# Reading an antibody interface with a SAMD12-like protein, side chain by side chain

The target is sterile alpha motif domain-containing protein 12-like from Clupeocephala, or possibly one domain of it: MSLPKRVSLWTMEDVFDWVKEKHPYQKSVLQLAIVKHDISGPPLLMMGEHQLERMGVKGEHLQDILLDILRLRVQEKLENINIFSGEGFYSLLLKR

The starting binder is an antibody Fv with a heavy and a light chain: VH: EVQLVESGGGLVQPGRSLRLSCTASGFTLSGELMSWVRQAPGKGLEWVAEIIKNKNLYHTEYAESVKGRFTISRDDSKSIVYLQMNSLRTEDTALYYCTRDDIDEDDEERDVYLGMGVWGKGTTVTVSS VL: DIQMTQSPSSVSASVGDRVTITCRASQSIGDNLNWYQQKPGKAPKLLIYAASSLLSGVPSRFSGSGSGTDFTLTISSLQPEDFASYFCQQWVGDPRTFGGGTKVEME

The two are predicted to dock like this:
């Protein structure tokens, strides 16, 4: 069983693929903006409305993109909880 | 001055290979979205492939008609974008253009993504027996 | 793929005429449509981006309109240098696709 890749470990290529899947109507803008601003997973998780606007995202798409970034933040937080409560904590106990 | 100059076209038989070169001047390739667009004689424009690359990203896309046969690449030190064309077919006969997408940047307003603003003059590929 | 249908495929016109070219997308593309001009023997040249925005240096006789699926390029008073082929291009789908083109030729 493979684990999903954590968003904080996403490369710019992973961010590219995410945009193509989730926001195709903004692909032309976001594709170039990701490269221009070096947006990997960690910068993506920190993006807000102002940054998206300055990068060229049109107003009608802003809320959809912000919602999906929020979903990524929640996903990352849940992955941290899983590591603490499960596999990561268990691994530390066995390390002796 | 921003320029794109294509080369490497010619007459080849079906099934053979050819490599096109696009020499860029007046800008740095790193981070730029570069494409190949072709135009068959008397026909319209067809997007073929695109590449965008910097130190942390290497992304390419291909038209379905050329997937598995064509490979776009580049050599940043030489400022050249390549199109390796393998298993050529007669329907690949066309004038091949190299393009760059343009952005209008403004510190006080949002960036504006314009489209394929820079084109070379093209190089002709003829595939026939 | 998103199909782009241009009409007419050609039009014969005289200097001073109003010329209208249409482009229809097979699905909504918002305003993600560009127009290109290609003169005989030359590479295409970008004229209009975002459906209706003219590039700097493009004469004001060119205009673009539309959103969604139906788009129009209008030349309000045709000049001798406007005899060329015109192509629309969508920027939503992967791949990006062009319309089949419209040739504007001297009557």
């Amino acid at each position: 069983m493979s684990l999903p890749k954590r968003v904080s470990l996403w490369t710019m290529e992973d961010v590219f693929d995410w945009v193509k899947e989730k926001h195709p109507y903004q692909k032309s803008v976001l594709q170039l903006a990701i490269v221009k601003h070096d947006i990997s997973g960690p910068p993506l998780l920190m993006m807000g409305e102002h940054q998206l606007e300055r990068m060229g995202v049109k107003g009608e798409h802003l809320q959809d993109i912000l919602l999906d970034i929020l979903r990524l933040r929640v996903q990352e937080k849940l992955e941290n909880i899983n590591i603490f409560s499960g596999e990561g904590f268990y691994s530390l106990l066995l390390k002796r | 001055e921003v320029q794109l100059v294509e080369s490497g076209g010619g007459l080849v038989q079906p099934g053979r290979s050819l490599r096109l070169s696009c020499t860029a001047s007046g800008f740095t390739l790193s981070g730029e979205l570069m494409s190949w667009v072709r135009q068959a004689p008397g026909k319209g424009l067809e997007w073929v492939a695109e590449i965008i690359k910097n130190k942390n990203l290497y992304h390419t896309e291909y038209a379905e008609s050329v997937k598995g046969r064509f490979t776009i690449s580049r050599d940043d030190s030489k400022s050249i974008v390549y199109l390796q064309m393998n298993s050529l077919r007669t329907e690949d006969t066309a004038l091949y253009y190299c393009t760059r997408d343009d952005i209008d940047e403004d510190d006080e307003e949002r960036d504006v993504y314009l489209g394929m603003g820079v084109w070379g003059k093209g190089t002709t590929v003829t595939v026939s027996s | 793929d998103i199909q782009m249908t241009q009409s007419p495929s050609s039009v014969s016109a005289s200097v001073g005429d109003r010329v209208t070219i249409t482009c229809r997308a097979s699905q909504s593309i918002g305003d993600n449509l560009n127009w290109y001009q290609q003169k005989p023997g030359k590479a295409p040249k970008l004229l209009i981006y975002a459906a209706s925005s003219l590039l700097s240096g493009v004469p004001s006789r060119f205009s673009g309109s539309g959103s969604g699926t139906d788009f129009t390029l209008t030349i309000s008073s045709l000049q001798p240098e406007d005899f060329a082929s015109y192509f629309c291009q969508q920027w939503v789908g992967d791949p990006r696709t062009f319309g089949g083109g419209t040739k504007v030729e001297m009557e």

The site is mostly helical. It combines the target's hydrophobic Met12, Phe16, Leu32 and Val35 with its positively charged Lys20, Lys36 and Arg54, while loops contribute Tyr25 and Lys58. Antibody residues are marked heavy or light, and numbering is sequential along each chain. All the structures and outcomes here are predicted by a model, and none comes from an experiment.

## Around the target's Lys36, Phe16 and Tyr25

What happens on changing heavy aspartate 111 to leucine? In CDR-H3, the aspartate forms a salt bridge with the target's Lys36 and a backbone-to-backbone hydrogen bond with Arg54.

The variant is superior by the score and becomes the working design. Leucine keeps the backbone bond and rests against the target's Ala33 and Met55. Nearby, heavy Glu109 gains a salt bridge to Arg54, and heavy Arg110 meets Glu53. Covering nonpolar surface, along with these neighbouring gains, probably outweighs the lost charge pair.

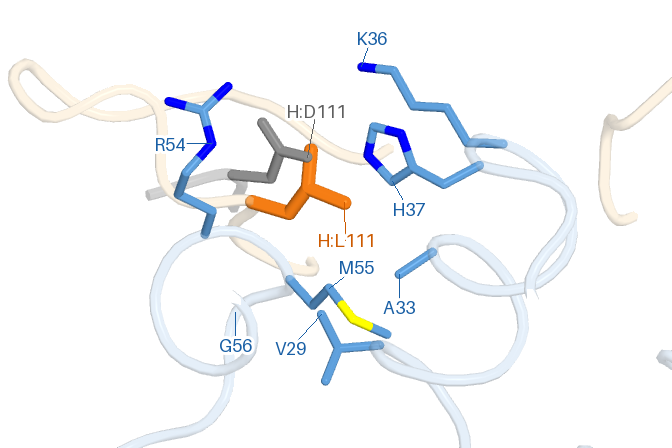
Heavy aspartate 111 to leucine, with the old side chain in gray, the new one in orange, and target residues including Ala33, Lys36, Arg54 and Met55 in blue. These views use one predicted model apiece and draw its polar contacts as dashes; a bond that most other predictions lack is treated as absent in the text.

How does changing heavy histidine 59 to valine fare? This CDR-H2 histidine lies against the target's Phe16.

By the score it is inferior, so histidine stays. Valine still touches Phe16, but a short, branched side chain may match an aromatic ring less well than flat histidine does.

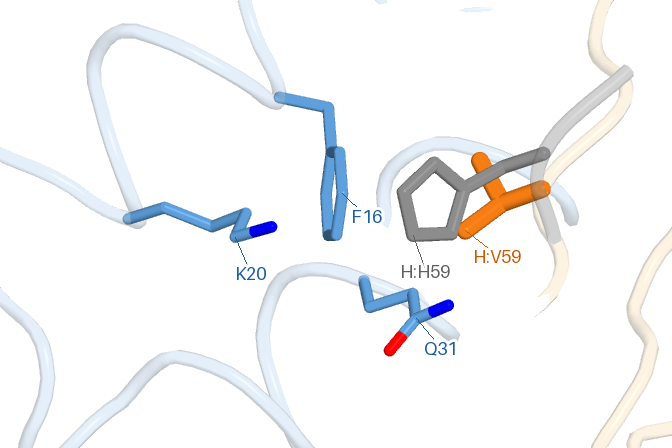
Heavy histidine 59 to valine, beside the target's Phe16, Lys20 and Gln31.

What about light serine 28 to glycine, in CDR-L1? The serine hydrogen-bonds to the target's Tyr25 through both backbone and side chain.

The score is essentially level, and the working design keeps serine. Glycine preserves the backbone bond, which suggests that the hydroxyl adds little.

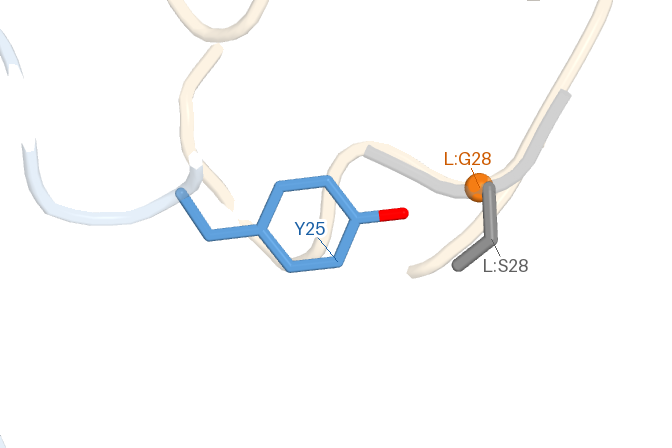
Light serine 28 to glycine, next to the target's Tyr25.

What follows from changing heavy leucine 111 to lysine? The leucine contacts the target's Ala33 and Met55, with its backbone bonded to Arg54.

This step is far inferior by the score and is set aside. The model cannot place the antibody with confidence, so there are no new contacts to read. Plausibly, a positive charge is unwelcome on a nonpolar patch flanked by Lys36 and Arg54.

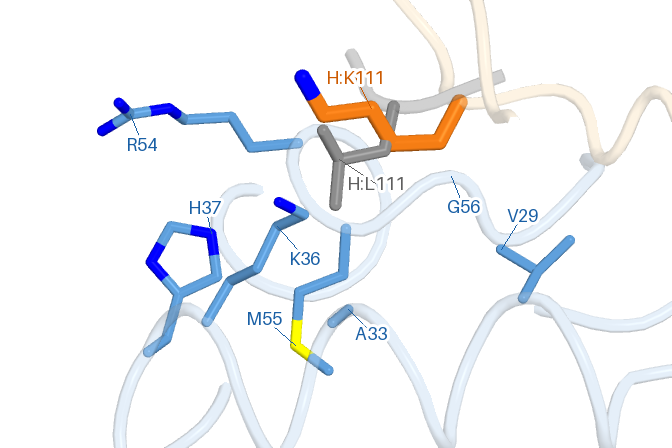
Heavy leucine 111 to lysine, with the target's Ala33, Lys36, Arg54 and Met55.

## The Lys20 and Lys27 pair, and CDR-H2

What is the effect of changing light aspartate 94 to glycine? From CDR-L3, the aspartate makes salt bridges with the target's Lys20 and Lys27.

The result is inferior by the score, and aspartate remains. Glycine only grazes Lys27. Elsewhere, heavy Glu61 pairs with Lys27 and heavy Leu111 reaches Lys36, while heavy Tyr113 loses Val29. These adjustments apparently cannot replace an acid placed between the lysines.

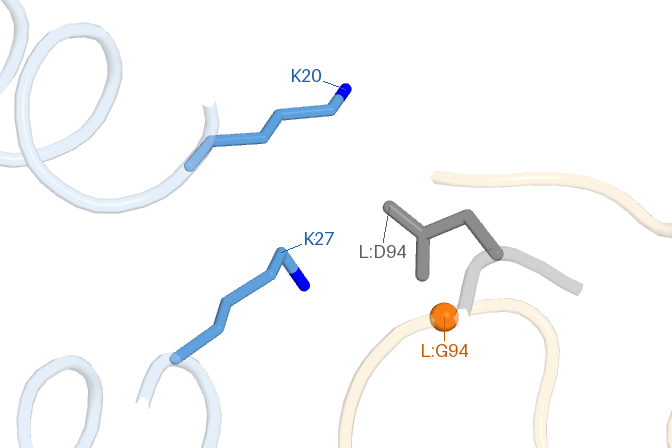
Light aspartate 94 to glycine, near the target's Lys20 and Lys27.

Where does heavy tyrosine 58 to glutamine lead? This CDR-H2 tyrosine makes only glancing contact with the target's Glu13.

The two versions are about equal by the score, so the change is not carried forward. Glutamine is just as marginal against Glu13, and although heavy Leu111 picks up Lys36 and light Trp91 picks up Lys27, the position itself seems to contribute little.

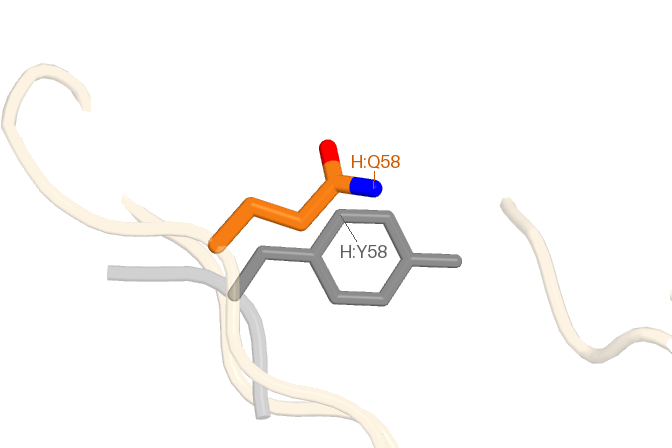
Heavy tyrosine 58 to glutamine, with no target residue near enough to be drawn.

And light aspartate 94 to serine? This step again replaces the acid that bridges to the target's Lys20 and Lys27.

Serine is also inferior by the score and is dropped. It leans on Lys27, which finds a salt bridge with heavy Glu50, and light Trp91 gains contact with Val29. With both neutral replacements falling short, the negative charge is probably what matters.

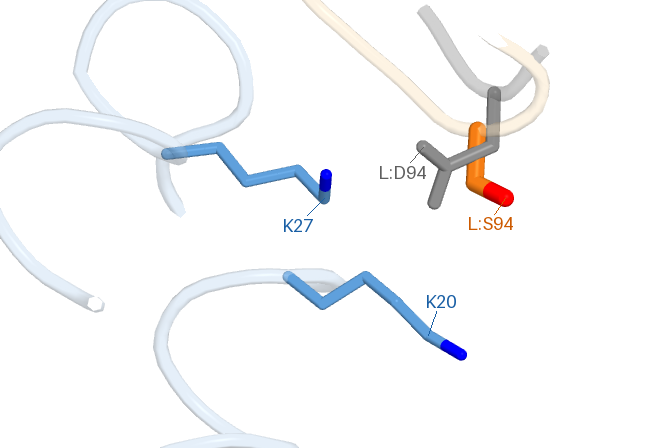
Light aspartate 94 to serine, with the target's Lys20 and Lys27.

What does changing heavy asparagine 54 to phenylalanine do? In CDR-H2, the asparagine touches the target's Val35 and hydrogen-bonds to its backbone.

The score marks it as inferior, leaving the working design as it is. The ring contacts Met12 and Val35 but cannot make the hydrogen bond. Heavy Asn56 also loses Met12, and light Asp94 loses its bridge to Lys20. The added hydrophobic contact seems too little to repay these losses.

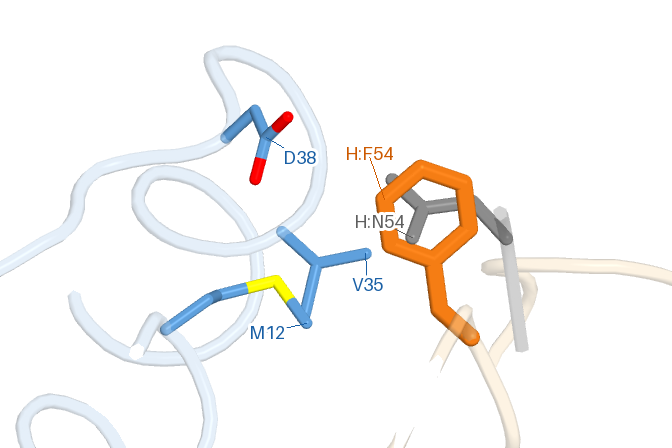
Heavy asparagine 54 to phenylalanine, among the target's Met12, Val35 and Asp38.

How about heavy asparagine 56 to aspartate, further along that loop? The asparagine sits against the target's Met12.

This change proves superior by the score and joins the working design. Aspartate keeps the Met12 contact, heavy Asn54 now touches Met12 too, and heavy Leu111 meets Lys36. No new salt bridge appears, so the contacts do not clearly explain the gain, though a subtly closer fit may contribute.

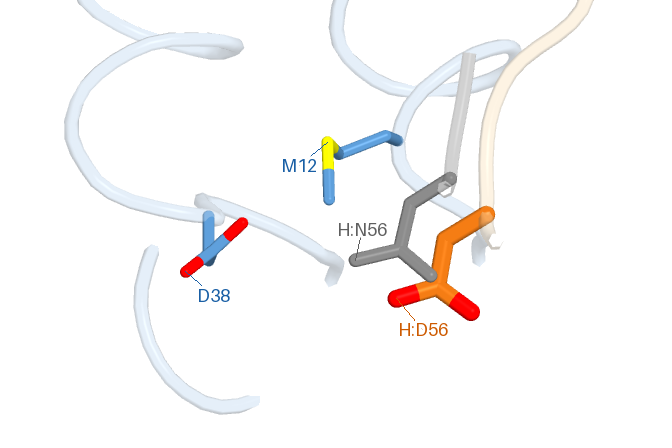
Heavy asparagine 56 to aspartate, beside the target's Met12 and Asp38.

## Arg54, the Phe16 helix and Lys58

What comes of changing heavy glutamate 109 to glycine? This CDR-H3 glutamate forms a salt bridge with the target's Arg54.

Glycine is inferior by the score, so glutamate is retained. Only a faint contact with Arg54 survives, and heavy Asn54 slips off Met12. The missing charge pair is the likely cost, perhaps along with a floppier loop.

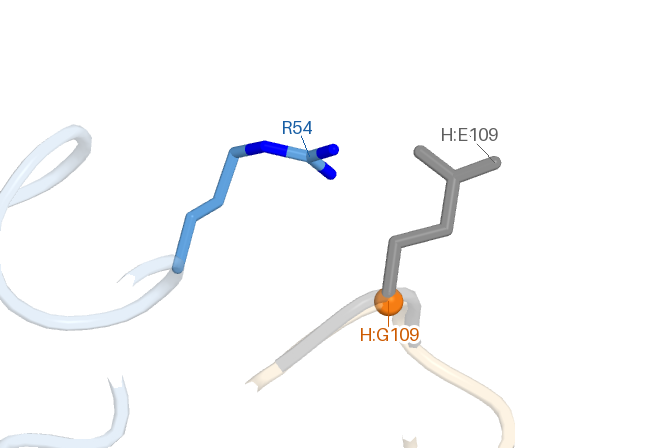
Heavy glutamate 109 to glycine, next to the target's Arg54.

How does the design respond to heavy leucine 57 to arginine? The CDR-H2 leucine nestles among the target's Met12, Glu13 and Phe16.

It comes out inferior by a wide margin in the score, and leucine stays. No reliable arrangement of the complex is predicted. Arginine could in principle pair with Glu13, but its long, charged side chain probably fits poorly against methionine and phenylalanine.

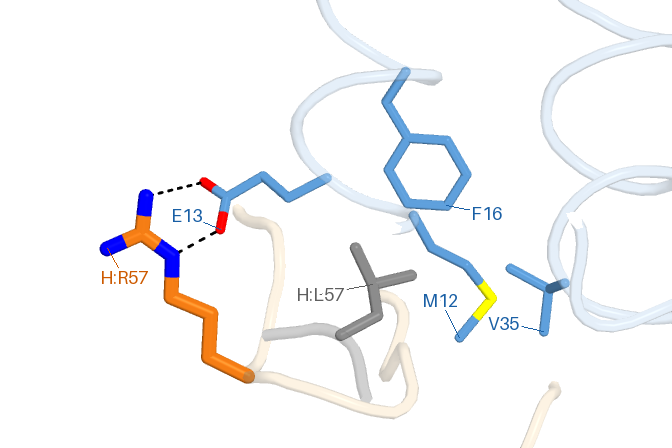
Heavy leucine 57 to arginine, with the target's Met12, Glu13, Phe16 and Val35.

What of light aspartate 31 to threonine? In CDR-L1, the aspartate holds a salt bridge with the target's Lys58.

Judged by the score, the variant is inferior and is not kept. Threonine hydrogen-bonds to Lys58, but a neutral hydroxyl appears to be an incomplete substitute for an opposite charge.

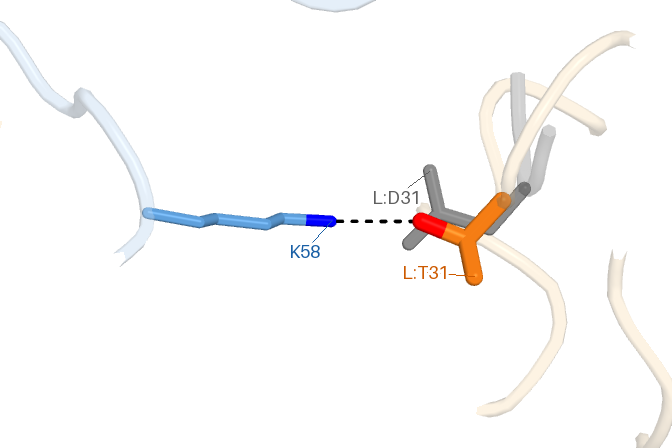
Light aspartate 31 to threonine, near the target's Lys58.

## The Lys36 edge and CDR-L3

What happens with heavy glutamate 105 to isoleucine? This CDR-H3 glutamate bridges to the target's Lys36 in the starting design but only brushes it in the working design.

The step is far inferior by the score and is discarded. Isoleucine has no consistent target contact, and heavy Asn54 loses Met12. Such small differences do not account for so large a drop. Longer-range attraction or the loop's shape may be involved.

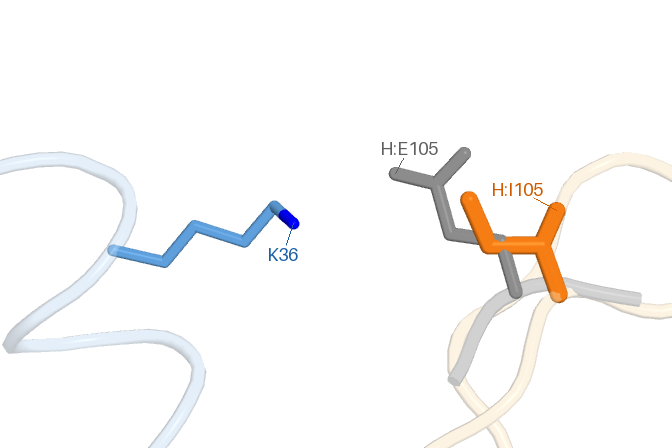
Heavy glutamate 105 to isoleucine, beside the target's Lys36.

How does light valine 92 to tyrosine turn out? The CDR-L3 valine fits against the target's Pro24 and Tyr25, and its backbone hydrogen-bonds to Lys27.

Tyrosine is inferior by the score, so valine remains. The antibody shifts on the target, leaving the new ring just skimming the target's Tyr25 and His61. Heavy Ile52, Asn54 and Tyr113 lose their contacts with Phe16, Met12 and Ser28, respectively. The ring is probably too bulky for the original fit.

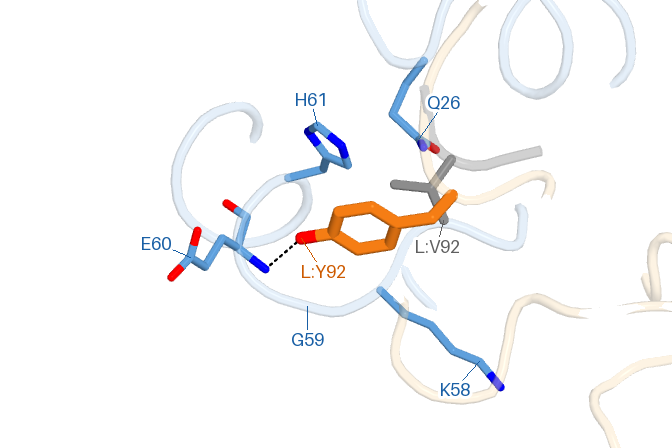
Light valine 92 to tyrosine, with the old binder overlaid on the new pose near the target's Gln26, Lys58 and His61.

What if the change is heavy glutamate 105 to methionine? Again, the outgoing acid has only a tenuous contact with the target's Lys36.

By the score this too is far inferior, and glutamate stays. Methionine finds no stable partner, and heavy Asn54 again loses Met12. A branched and a flexible hydrophobic residue fare alike, which points to the loss of charge or polarity, although the contacts cannot confirm it.

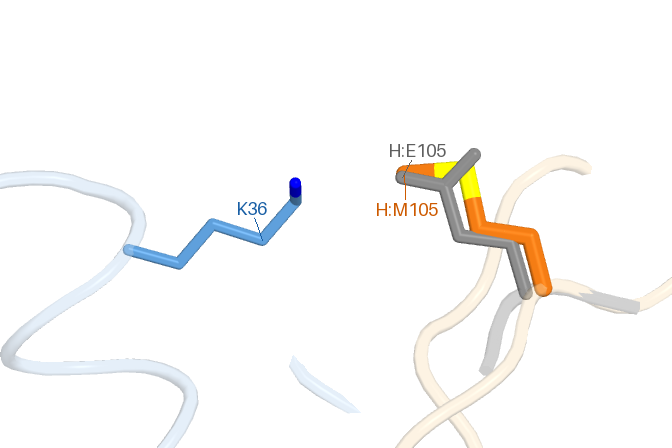
Heavy glutamate 105 to methionine, with the target's Lys36.

What results from changing light tryptophan 91 to threonine? The CDR-L3 tryptophan presses against the target's Lys27 and Ser28.

Threonine is superior by the score and enters the working design. It hydrogen-bonds to the target's Ser28 through both backbone and side chain, while heavy Asn54 gives up Met12. A small polar residue seems to suit that serine better than a broad ring does.

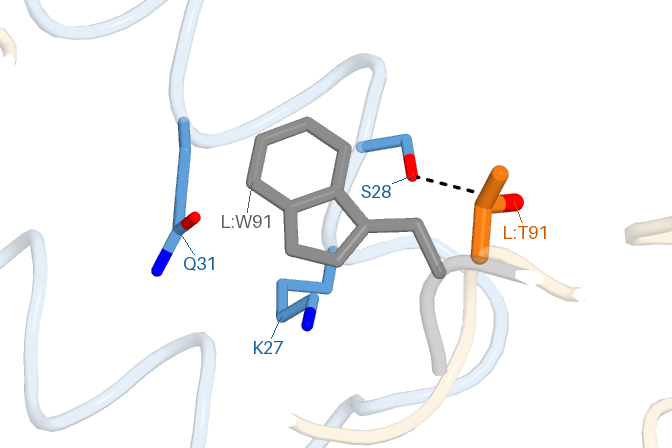
Light tryptophan 91 to threonine, among the target's Lys27, Ser28 and Gln31.

## The whole interface

The best design overall is: VH: EVQLVESGGGLVQPGRSLRLSCTASGFTLSGELMSWVRQAPGKGLEWVAEIIKNKDLYHTEYAESVKGRFTISRDDSKSIVYLQMNSLRTEDTALYYCTRDDIDEDDEERLVYLGMGVWGKGTTVTVSS VL: DIQMTQSPSSVSASVGDRVTITCRASQSIGDNLNWYQQKPGKAPKLLIYAASSLLSGVPSRFSGSGSGTDFTLTISSLQPEDFASYFCQQTVGDPRTFGGGTKVEME

It carries heavy aspartate 111 to leucine, heavy asparagine 56 to aspartate and light tryptophan 91 to threonine. By the score it is far superior to the start, and its interface is predicted with confidence.

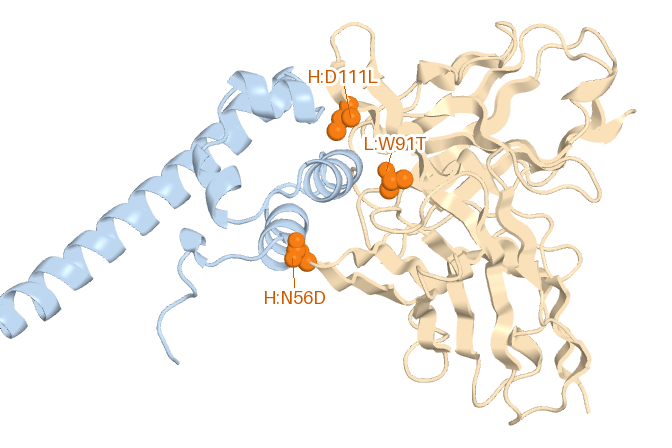
The final complex, with the target in pale blue, the binder in pale orange and the side chains that differ from the start as orange spheres.

The predictions favor hydrophobic anchors with acidic residues around them. Leucine suits heavy 111, against the target's Ala33 and Met55, and heavy 57, against Met12 and Phe16. Histidine is preferred to valine at heavy 59. Heavy Leu33, Ile52, Ile103 and Tyr113 add further packing, though no step tests them.

Acids are favored at light 94 for the target's Lys20 and Lys27, at light 31 for Lys58, and at heavy 109 near Arg54. They are also preferred at heavy 105 and 56, for less clear reasons, and heavy Asp56 even ends up near the like charge of the target's Asp38. In CDR-L3, the model prefers compact residues: threonine at light 91 for hydrogen bonding and valine at light 92 for packing. Light 28 and heavy 58 each tolerate the one replacement tried.

Above all, the predictions argue against positive charge at the leucine anchors and hydrophobic residues at heavy 105. They also disfavor neutralizing the acids at light 31, light 94 and heavy 109, or placing a bulky aromatic ring at heavy 54 or light 92.